User: The target is 5-formyltetrahydrofolate cyclo-ligase from Moraxellaceae: MPQTTTNQTKTLRQKLRNQRLQLTPANTKRFGYLAARQFQQIKHRSLHKNAKIAVFVDAFAELPTQALIDKLTRRGCEIYLPVVTHRTKPLSFVKLNHNKLSNNRLITHRFGMQQPAKGKRLRAKQLDVIIMPLVAVDKQGHRLGMGGGFYDKSLAKCHQKPLKIGWAYDFQLVDNLVVNAWDIGVDMAVFPSLALRFCRYLI

The starting design is a 75-residue minibinder: MTKEDYEKEYESLEKMKKRFKKFFKSMLKKLESSDDDSNKELIKRLKNIFQIISFYFSLRLIVVRGIMNGDFEVL

Structure prediction before any mutation:
């Protein structure tokens, strides 16, 4: 059972990453816009005016986040980008000045992520909401990541905040995932076609 | 909706997905077997449409089952 499940997990990760890589640029942009519209269906205390929200800059054929950043900026939210400080340490989150990517000098990290060169820095527990990339999410809100563990490390000691929202293509919703006790799941997920709030997430 | 209604929706979605997949495979096979290079752009556009529709069916099947099982709420 565990060995078959572990092999099935590696196969699923590879399959879904390959599907993501086969998307055309036109479809990815359209899907990013549709998901940003679905995000508006979320009504939650953490999504208040001036909320501190982490949003990643898409890479590795991830669902684009630009349309979401634009909508959250117009809502008056503070946008933070994840920054890798060290491969073994939790992420830091750096504020976008003037609520636009174009108003910030971005540098490319060795892992291919764009990040602001400077700005106010927060830890994960200081955020109201975190928008999380993933390879797969299941019906219970379990998450399969790329394997680096950055979000898991960053959220391991978070109890009440932030609200964790998965950001994914429709095909990244799967029936079931096998996860470890320390793997961090999501409270909600947003897809181009709809948004979900998971009922079996909480302990 | 009742549990029976969701079960009927699931079965209908499965049937439509299978019929859709067979239809598109047949259509693409006919177009791809042609030596007409003018079909390349049409084939690309059709593959994109097929991909979008296929993703919708796959998502909807899991969502219907998840609703039936109480796994999540659709917002």
């Amino acid at each position: 059972m565990p060995q078959t499940t572990t092999n099935q997990t590696k196969t699923l990760r590879q399959k879904l990453r390959n599907q993501r890589l086969q998307l055309t640029p036109a479809n990815t942009k359209r899907f990013g816009y549709l998901a940003a519209r679905q995000f508006q269906q979320i009504k939650h205390r953490s999504l208040h005016k001036n909320a501190k929200i982490a949003v990643f800059v898409d890479a590795f054929a991830e669902l684009p986040t630009q349309a979401l950043i634009d909508k959250l900026t117009r809502r008056g939210c503070e946008i933070y980008l994840p920054v890798v400080t060290h491969r073994t340490k939790p992420l830091s989150f750096v504020k976008l000045n003037h609520n636009k990517l174009s108003n910030n000098r971005l540098i490319t990290h060795r892992f291919g992520m764009q990040q602001p060169a400077k700005g106010k820095r927060l830890r994960a527990k200081q955020l109201d909401v975190i928008i999380m990339p993933l390879v797969a999410v299941d019906k219970q809100g379990h998450r399969l990541g790329m394997g680096g563990g950055f979000y898991d490390k960053s959220l391991a000691k978070c109890h009440q905040k932030p609200l964790k929202i998965g950001w994914a293509y429709d095909f990244q919703l799967v029936d079931n995932l096998v996860v470890n006790a320390w793997d961090i799941g999501v409270d909600m997920a947003v897809f181009p076609s709809l948004a979900l709030r998971f009922c079996r997430y909480l302990i | 909706m009742t549990k029976e209604d969701y079960e009927k929706e699931y079965e209908s979605l499965e049937k439509m997905k299978k019929r859709f997949k067979k239809f598109f495979k047949s259509m693409l096979k006919k177009l791809e077997s042609s030596d007409d290079d003018s079909n390349k752009e049409l084939i690309k556009r059709l593959k994109n449409i097929f991909q979008i529709i296929s993703f919708y069916f796959s998502l909807r099947l899991i969502v219907v089952r998840g609703i039936m099982n109480g796994d999540f709420e659709v917002l």

How does it sit on the target?

Model: Its second helix lays I52, F55, L59, I62 and V63 across a largely hydrophobic target surface that includes L23, F31, F171, L173 and L194. Its tail, D71 to L75, pairs with a target strand through backbone hydrogen bonds to A195, R197 and C199. All structures and binding changes here are computed, and none is confirmed by measurement.

User: In the first round, does the E73D variant bind less or more avidly than the start?

Model: About equally, by prediction. Aspartate is one carbon shorter than glutamate but keeps both the salt bridge and the backbone hydrogen bond with target R197. The start remains the working design.

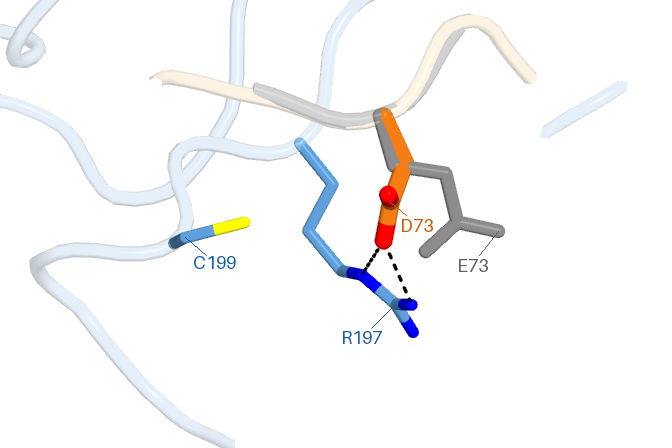
E73D beside target R197 and C199, with the old side chain gray, the new one orange and target residues blue. Each close-up shows one of several predicted models, with close polar atoms joined by dashes; some don't hold up in repeat predictions, and the text doesn't count them.

User: Assume F72I is introduced. Is binding predicted to drop?

Model: No, it's predicted to rise, and I72 enters the working design. Isoleucine touches the same target residues as the ring: K139, L196 and F198. Elsewhere, binder L59 gains target F191, and binder L75 gains target Q41. A smaller, beta-branched residue may suit this strand and help its neighbors settle.

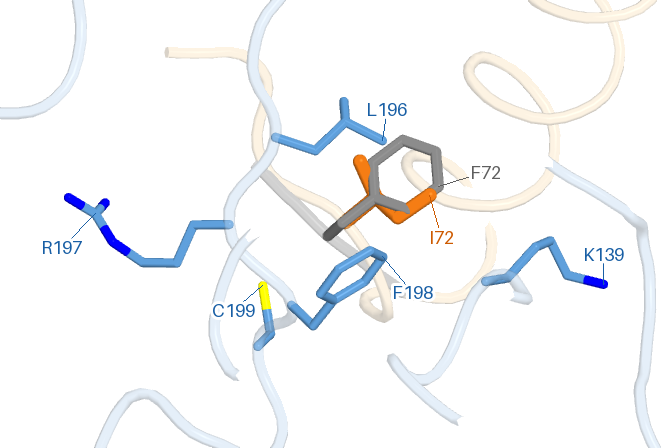
F72I among target K139, L196 and F198.

User: If we make L75H, do we lose affinity?

Model: Yes, predicted affinity falls, so L75 stays. This terminal leucine nestles against target Q41, I42, A195, L196 and R197. Histidine keeps the backbone bond to A195 but packs only against that residue and target M188. The polar ring seems a poor substitute for a hydrophobic anchor.

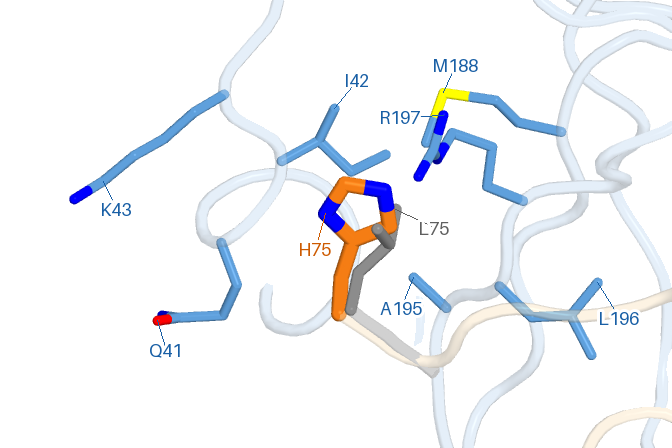
L75H near target Q41, I42, M188 and A195.

User: With V63F, would binding suffer?

Model: Yes, severely, according to the prediction. On the helix, V63 rests against target L194 and L196. The variant cannot be placed reliably, so its contacts are unknown, though the ring may be too large for the space. V63 stays.

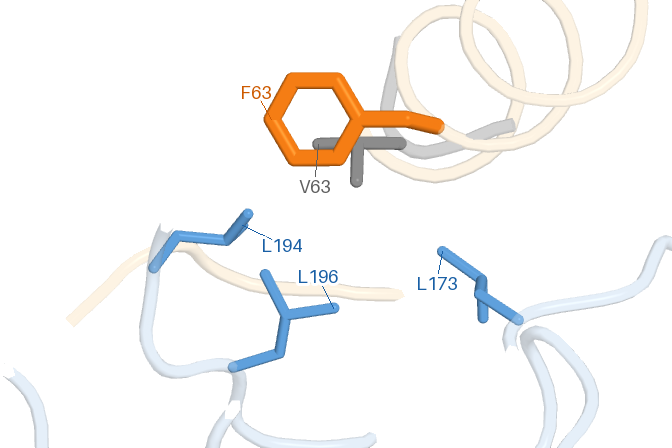
V63F with target L173, L194 and L196.

User: Does V74Y bind less or more avidly than the working design?

Model: Less avidly, as modelled, so V74 stays. In the strand, valine touches target L196, and tyrosine adds L194. Binder E73 and L75 also pick up contacts, but L59 loses target F191 and L75 loses target Q41. Both lost contacts arrived with F72I, so tyrosine may disturb that fit.

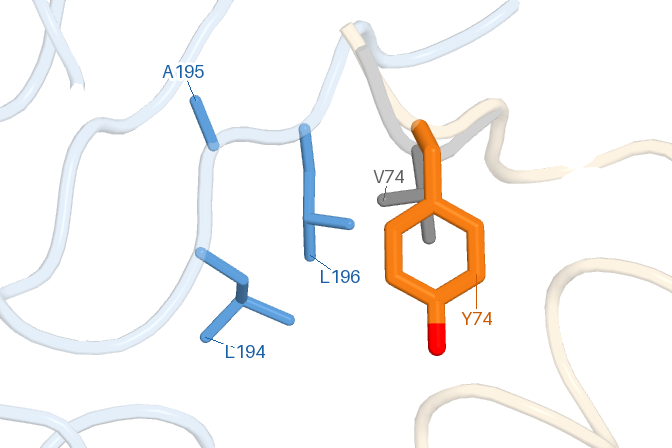
V74Y alongside target L194, A195 and L196.

User: Suppose we introduce F55G. Is binding predicted to drop?

Model: No, it's predicted to rise, and G55 is carried forward. The helix's phenylalanine leans on target F171, whereas glycine only grazes D170 and F171, and binder D71 loses contact with target K139. These losses don't explain the gain; perhaps the ring crowds the interface.

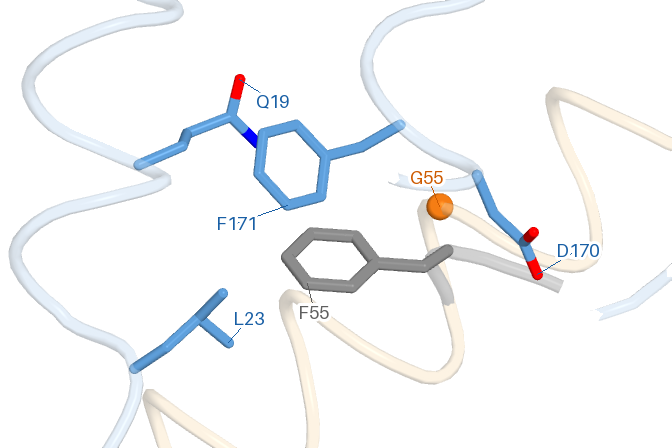
F55G facing target L23, D170 and F171.

User: Does R65K cost us affinity?

Model: No, predicted affinity is kept. In the working design, R65 on the helix has no lasting target contact. Lysine touches target K139 and forms a salt bridge with D175, but exposed charge pairs often add little because water competes for them. R65 stays.

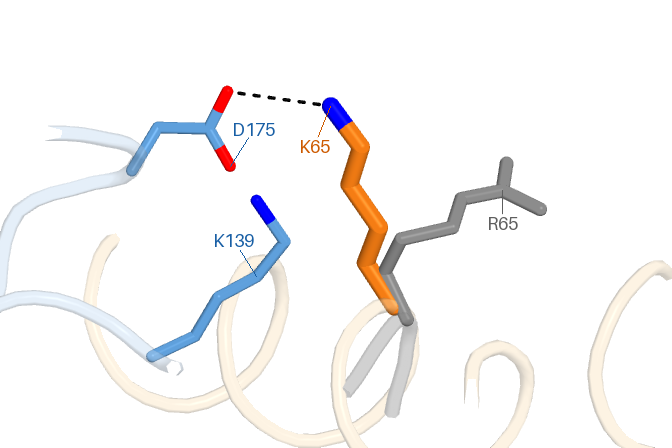
R65K near target K139 and D175.

User: If I52R, I72N, E73D and L75N were made together, would binding suffer?

Model: Yes, predicted binding suffers greatly, and none is kept. No dependable bound arrangement emerges. Binder I52 normally covers target L23 and F31, while I72 and L75 grip the target strand around L196. Making all three polar plausibly strips away hydrophobic packing, though no single mutation can be blamed. E73D was tolerated alone earlier.

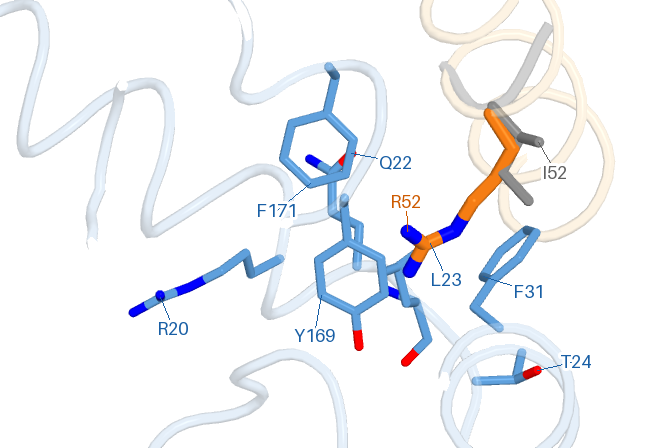
I52R near target L23 and F31, with the variant laid onto the earlier design's pose.

User: Is D71K a weaker or a stronger binder?

Model: It's predicted to be about the same, so D71 stays. This loop residue trades a hydrogen bond to target Q140 for packing against Q140 and K139, close to the latter's positive charge. Its backbone bond to target C199 survives and may matter more than the side chain.

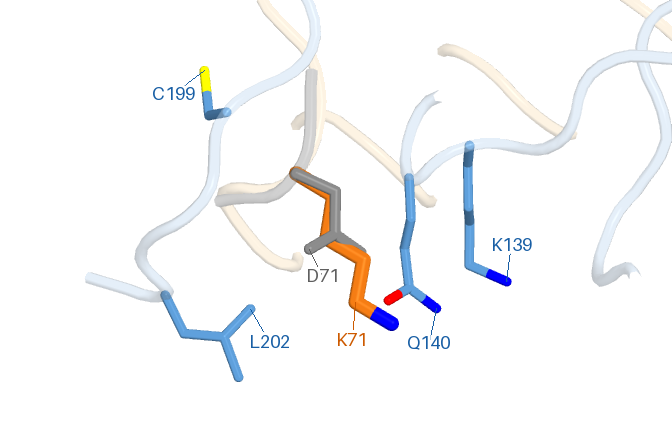
D71K beside target K139, Q140 and C199.

User: Assume L59F, V63L, G70F and E73D go in together. Is binding predicted to drop?

Model: Yes, it's predicted to drop steeply, and the working design is unchanged. Binder L59 sits among target D170, L173, F191 and L194, V63 meets target L194, and G70 skims target C199. The variant has no trustworthy placement. Enlarging all three could overfill the interface, but this round cannot separate the mutations.

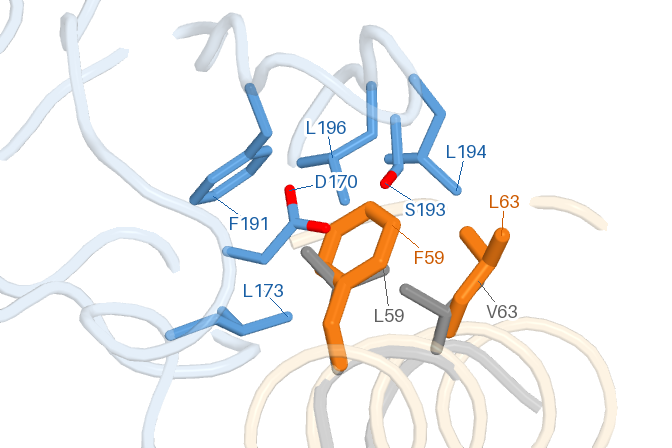
L59F and V63L near target L173, F191 and L194, with the variant laid onto the earlier design's pose.

User: If we make N39A, do we lose affinity?

Model: No, affinity is expected to hold. Neither residue at this position on the second helix makes sustained contact with the target, which probably explains the indifference. N39 stays.

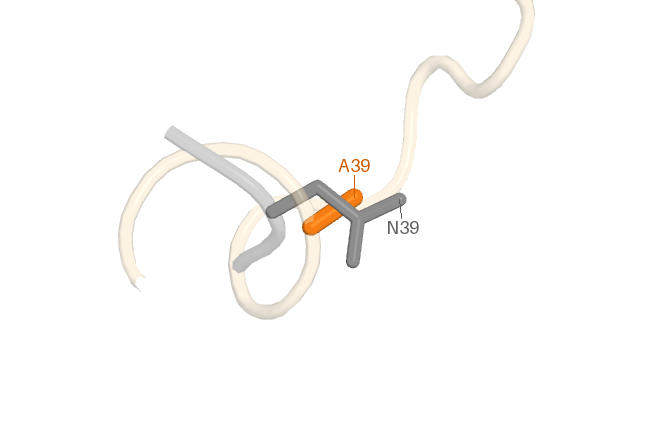
N39A, with no target residue close enough to draw.

User: Would binding suffer with D71N?

Model: No, it's predicted to hold steady. Asparagine gives up the hydrogen bond to target Q140, and binder I62 loses target K139, yet the backbone bond to target C199 persists. As with lysine, the Q140 bond looks dispensable. D71 is retained.

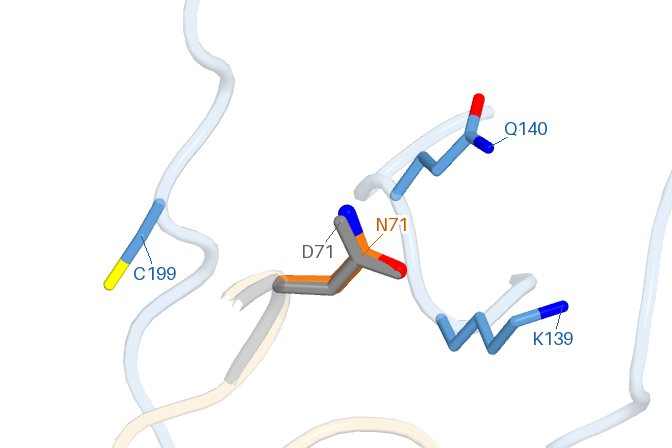
D71N with target K139, Q140 and C199.

User: Does E73Y bind less or more avidly?

Model: About equally, in the prediction, so E73 stays. Tyrosine replaces the salt bridge to target R197 with packing against R197 and C199, while preserving the backbone bond. The strand pairing appears not to need an acidic side chain here.

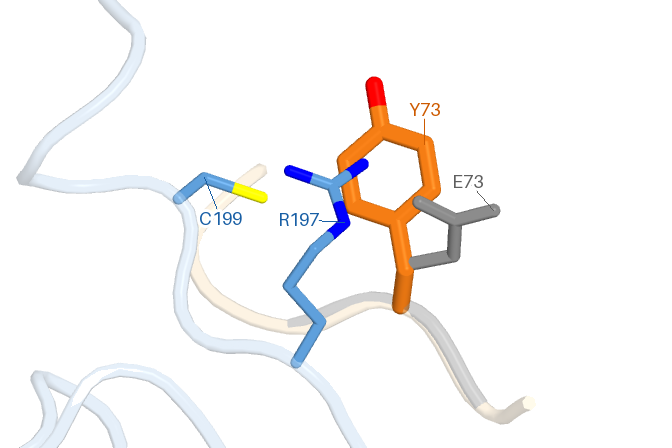
E73Y beside target R197 and C199.

User: Suppose G66F is introduced. Is binding predicted to drop?

Model: Yes, a large drop is predicted, so G66 stays. This helix glycine just brushes target K139. Phenylalanine presses against target K139 and D175, while binder I62 loses both and I72 loses K139. Although binder V63 and V74 gain target L196, the ring seems to displace more useful packing.

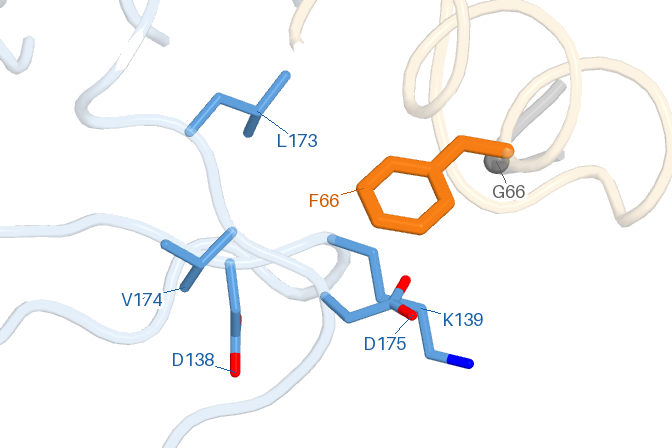
G66F near target K139, V174 and D175.

User: If we combine G55A, I62L, E73R and L75Y, do we lose affinity?

Model: No, computed affinity is about level, and the set isn't adopted. On the helix, A55 reaches target F171, while L62 keeps target L173, V174 and D175 but loses K139. R73 retains its backbone bond, though it now faces target R197 with a like charge. Y75 preserves leucine's contacts and adds target M188. Each mutation may be tolerated, or gains may cancel losses.

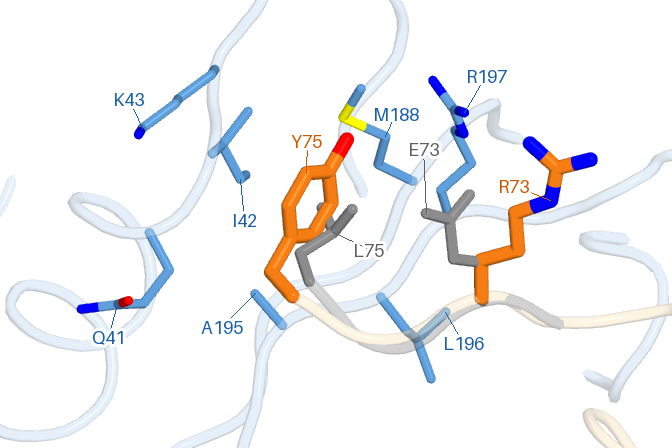
L75Y and E73R with target I42, M188 and R197.

User: If K29A, N48E, Q51L and R60Q were made, would binding suffer?

Model: No, it's predicted to improve, and all four join the working design. On the second helix, N48 bonds to the backbone of target Q22, whereas E48 lies against target L23 and T24 and hydrogen-bonds to N27 and to T24's side chain and backbone. Q51L exchanges a hydrogen bond to target Q19 for packing against Q19, Q22, L23 and F171. Binder position 29 still has no stable contact, and 60 still only grazes target L194. E48 and L51 are thus plausible contributors, but neither is tested alone.

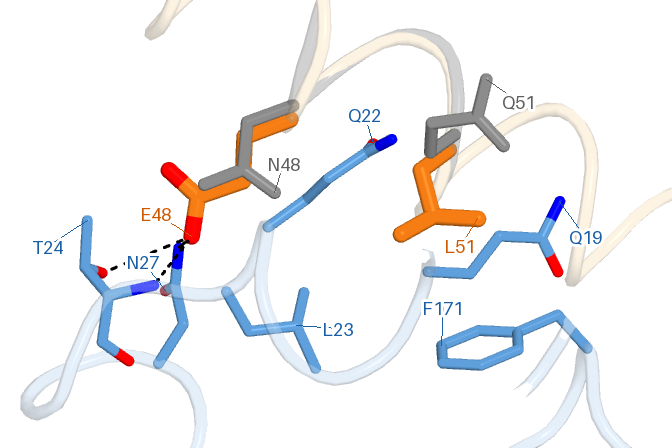
N48E and Q51L among target Q19, Q22, L23, T24, N27 and F171.

User: Does I72W bind less or more avidly than the working design?

Model: Far less avidly, by prediction, so I72 stays. Tryptophan still meets target K139, L196 and F198, while binder L75 trades target Q41 for M188. Those contacts hardly explain so large a loss, but isoleucine also outperformed phenylalanine, suggesting that this site prefers a compact side chain.

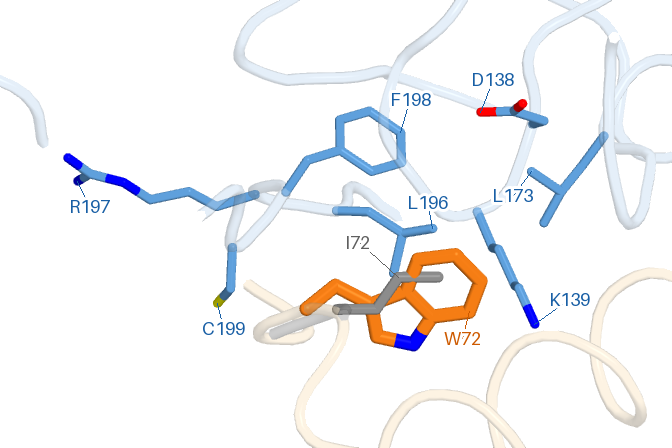
I72W among target K139, L196 and F198.

User: Which design comes out best overall?

Model: The one carrying K29A, N48E, Q51L, F55G, R60Q and F72I: MTKEDYEKEYESLEKMKKRFKKFFKSMLAKLESSDDDSNKELIKRLKEIFLIISGYFSLQLIVVRGIMNGDIEVL

It is predicted to bind far better than the start, with a confidently modelled interface.

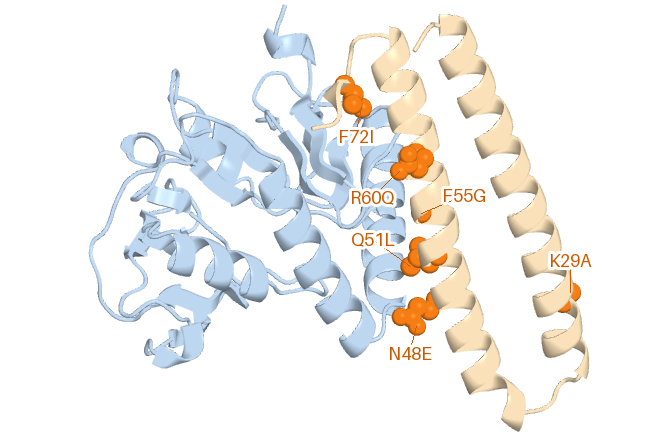
The final complex, with the target pale blue, the binder pale orange and side chains that differ from the start as orange spheres.

User: What does this target want from a binder?

Model: The predictions favor a helix with medium-sized hydrophobic side chains: L51 and I52 around target L23, L59 and V63 around target L194, and I62 against target L173 to D175. The best design also has E48 hydrogen-bonding to target T24 and N27. Glycine is favored over phenylalanine at binder positions 55 and 66.

In the tail, they favor backbone pairing with target A195, R197 and C199, anchored by a compact hydrophobic residue at binder position 72 and leucine, or possibly tyrosine, at 75. The side chains at binder positions 71 and 73 are forgiving.

They argue against the aromatic residues tried at binder positions 63, 66, 72 and 74, against histidine at 75, and against making several hydrophobic anchors polar at once. On this surface, fit appears to count for more than added bulk.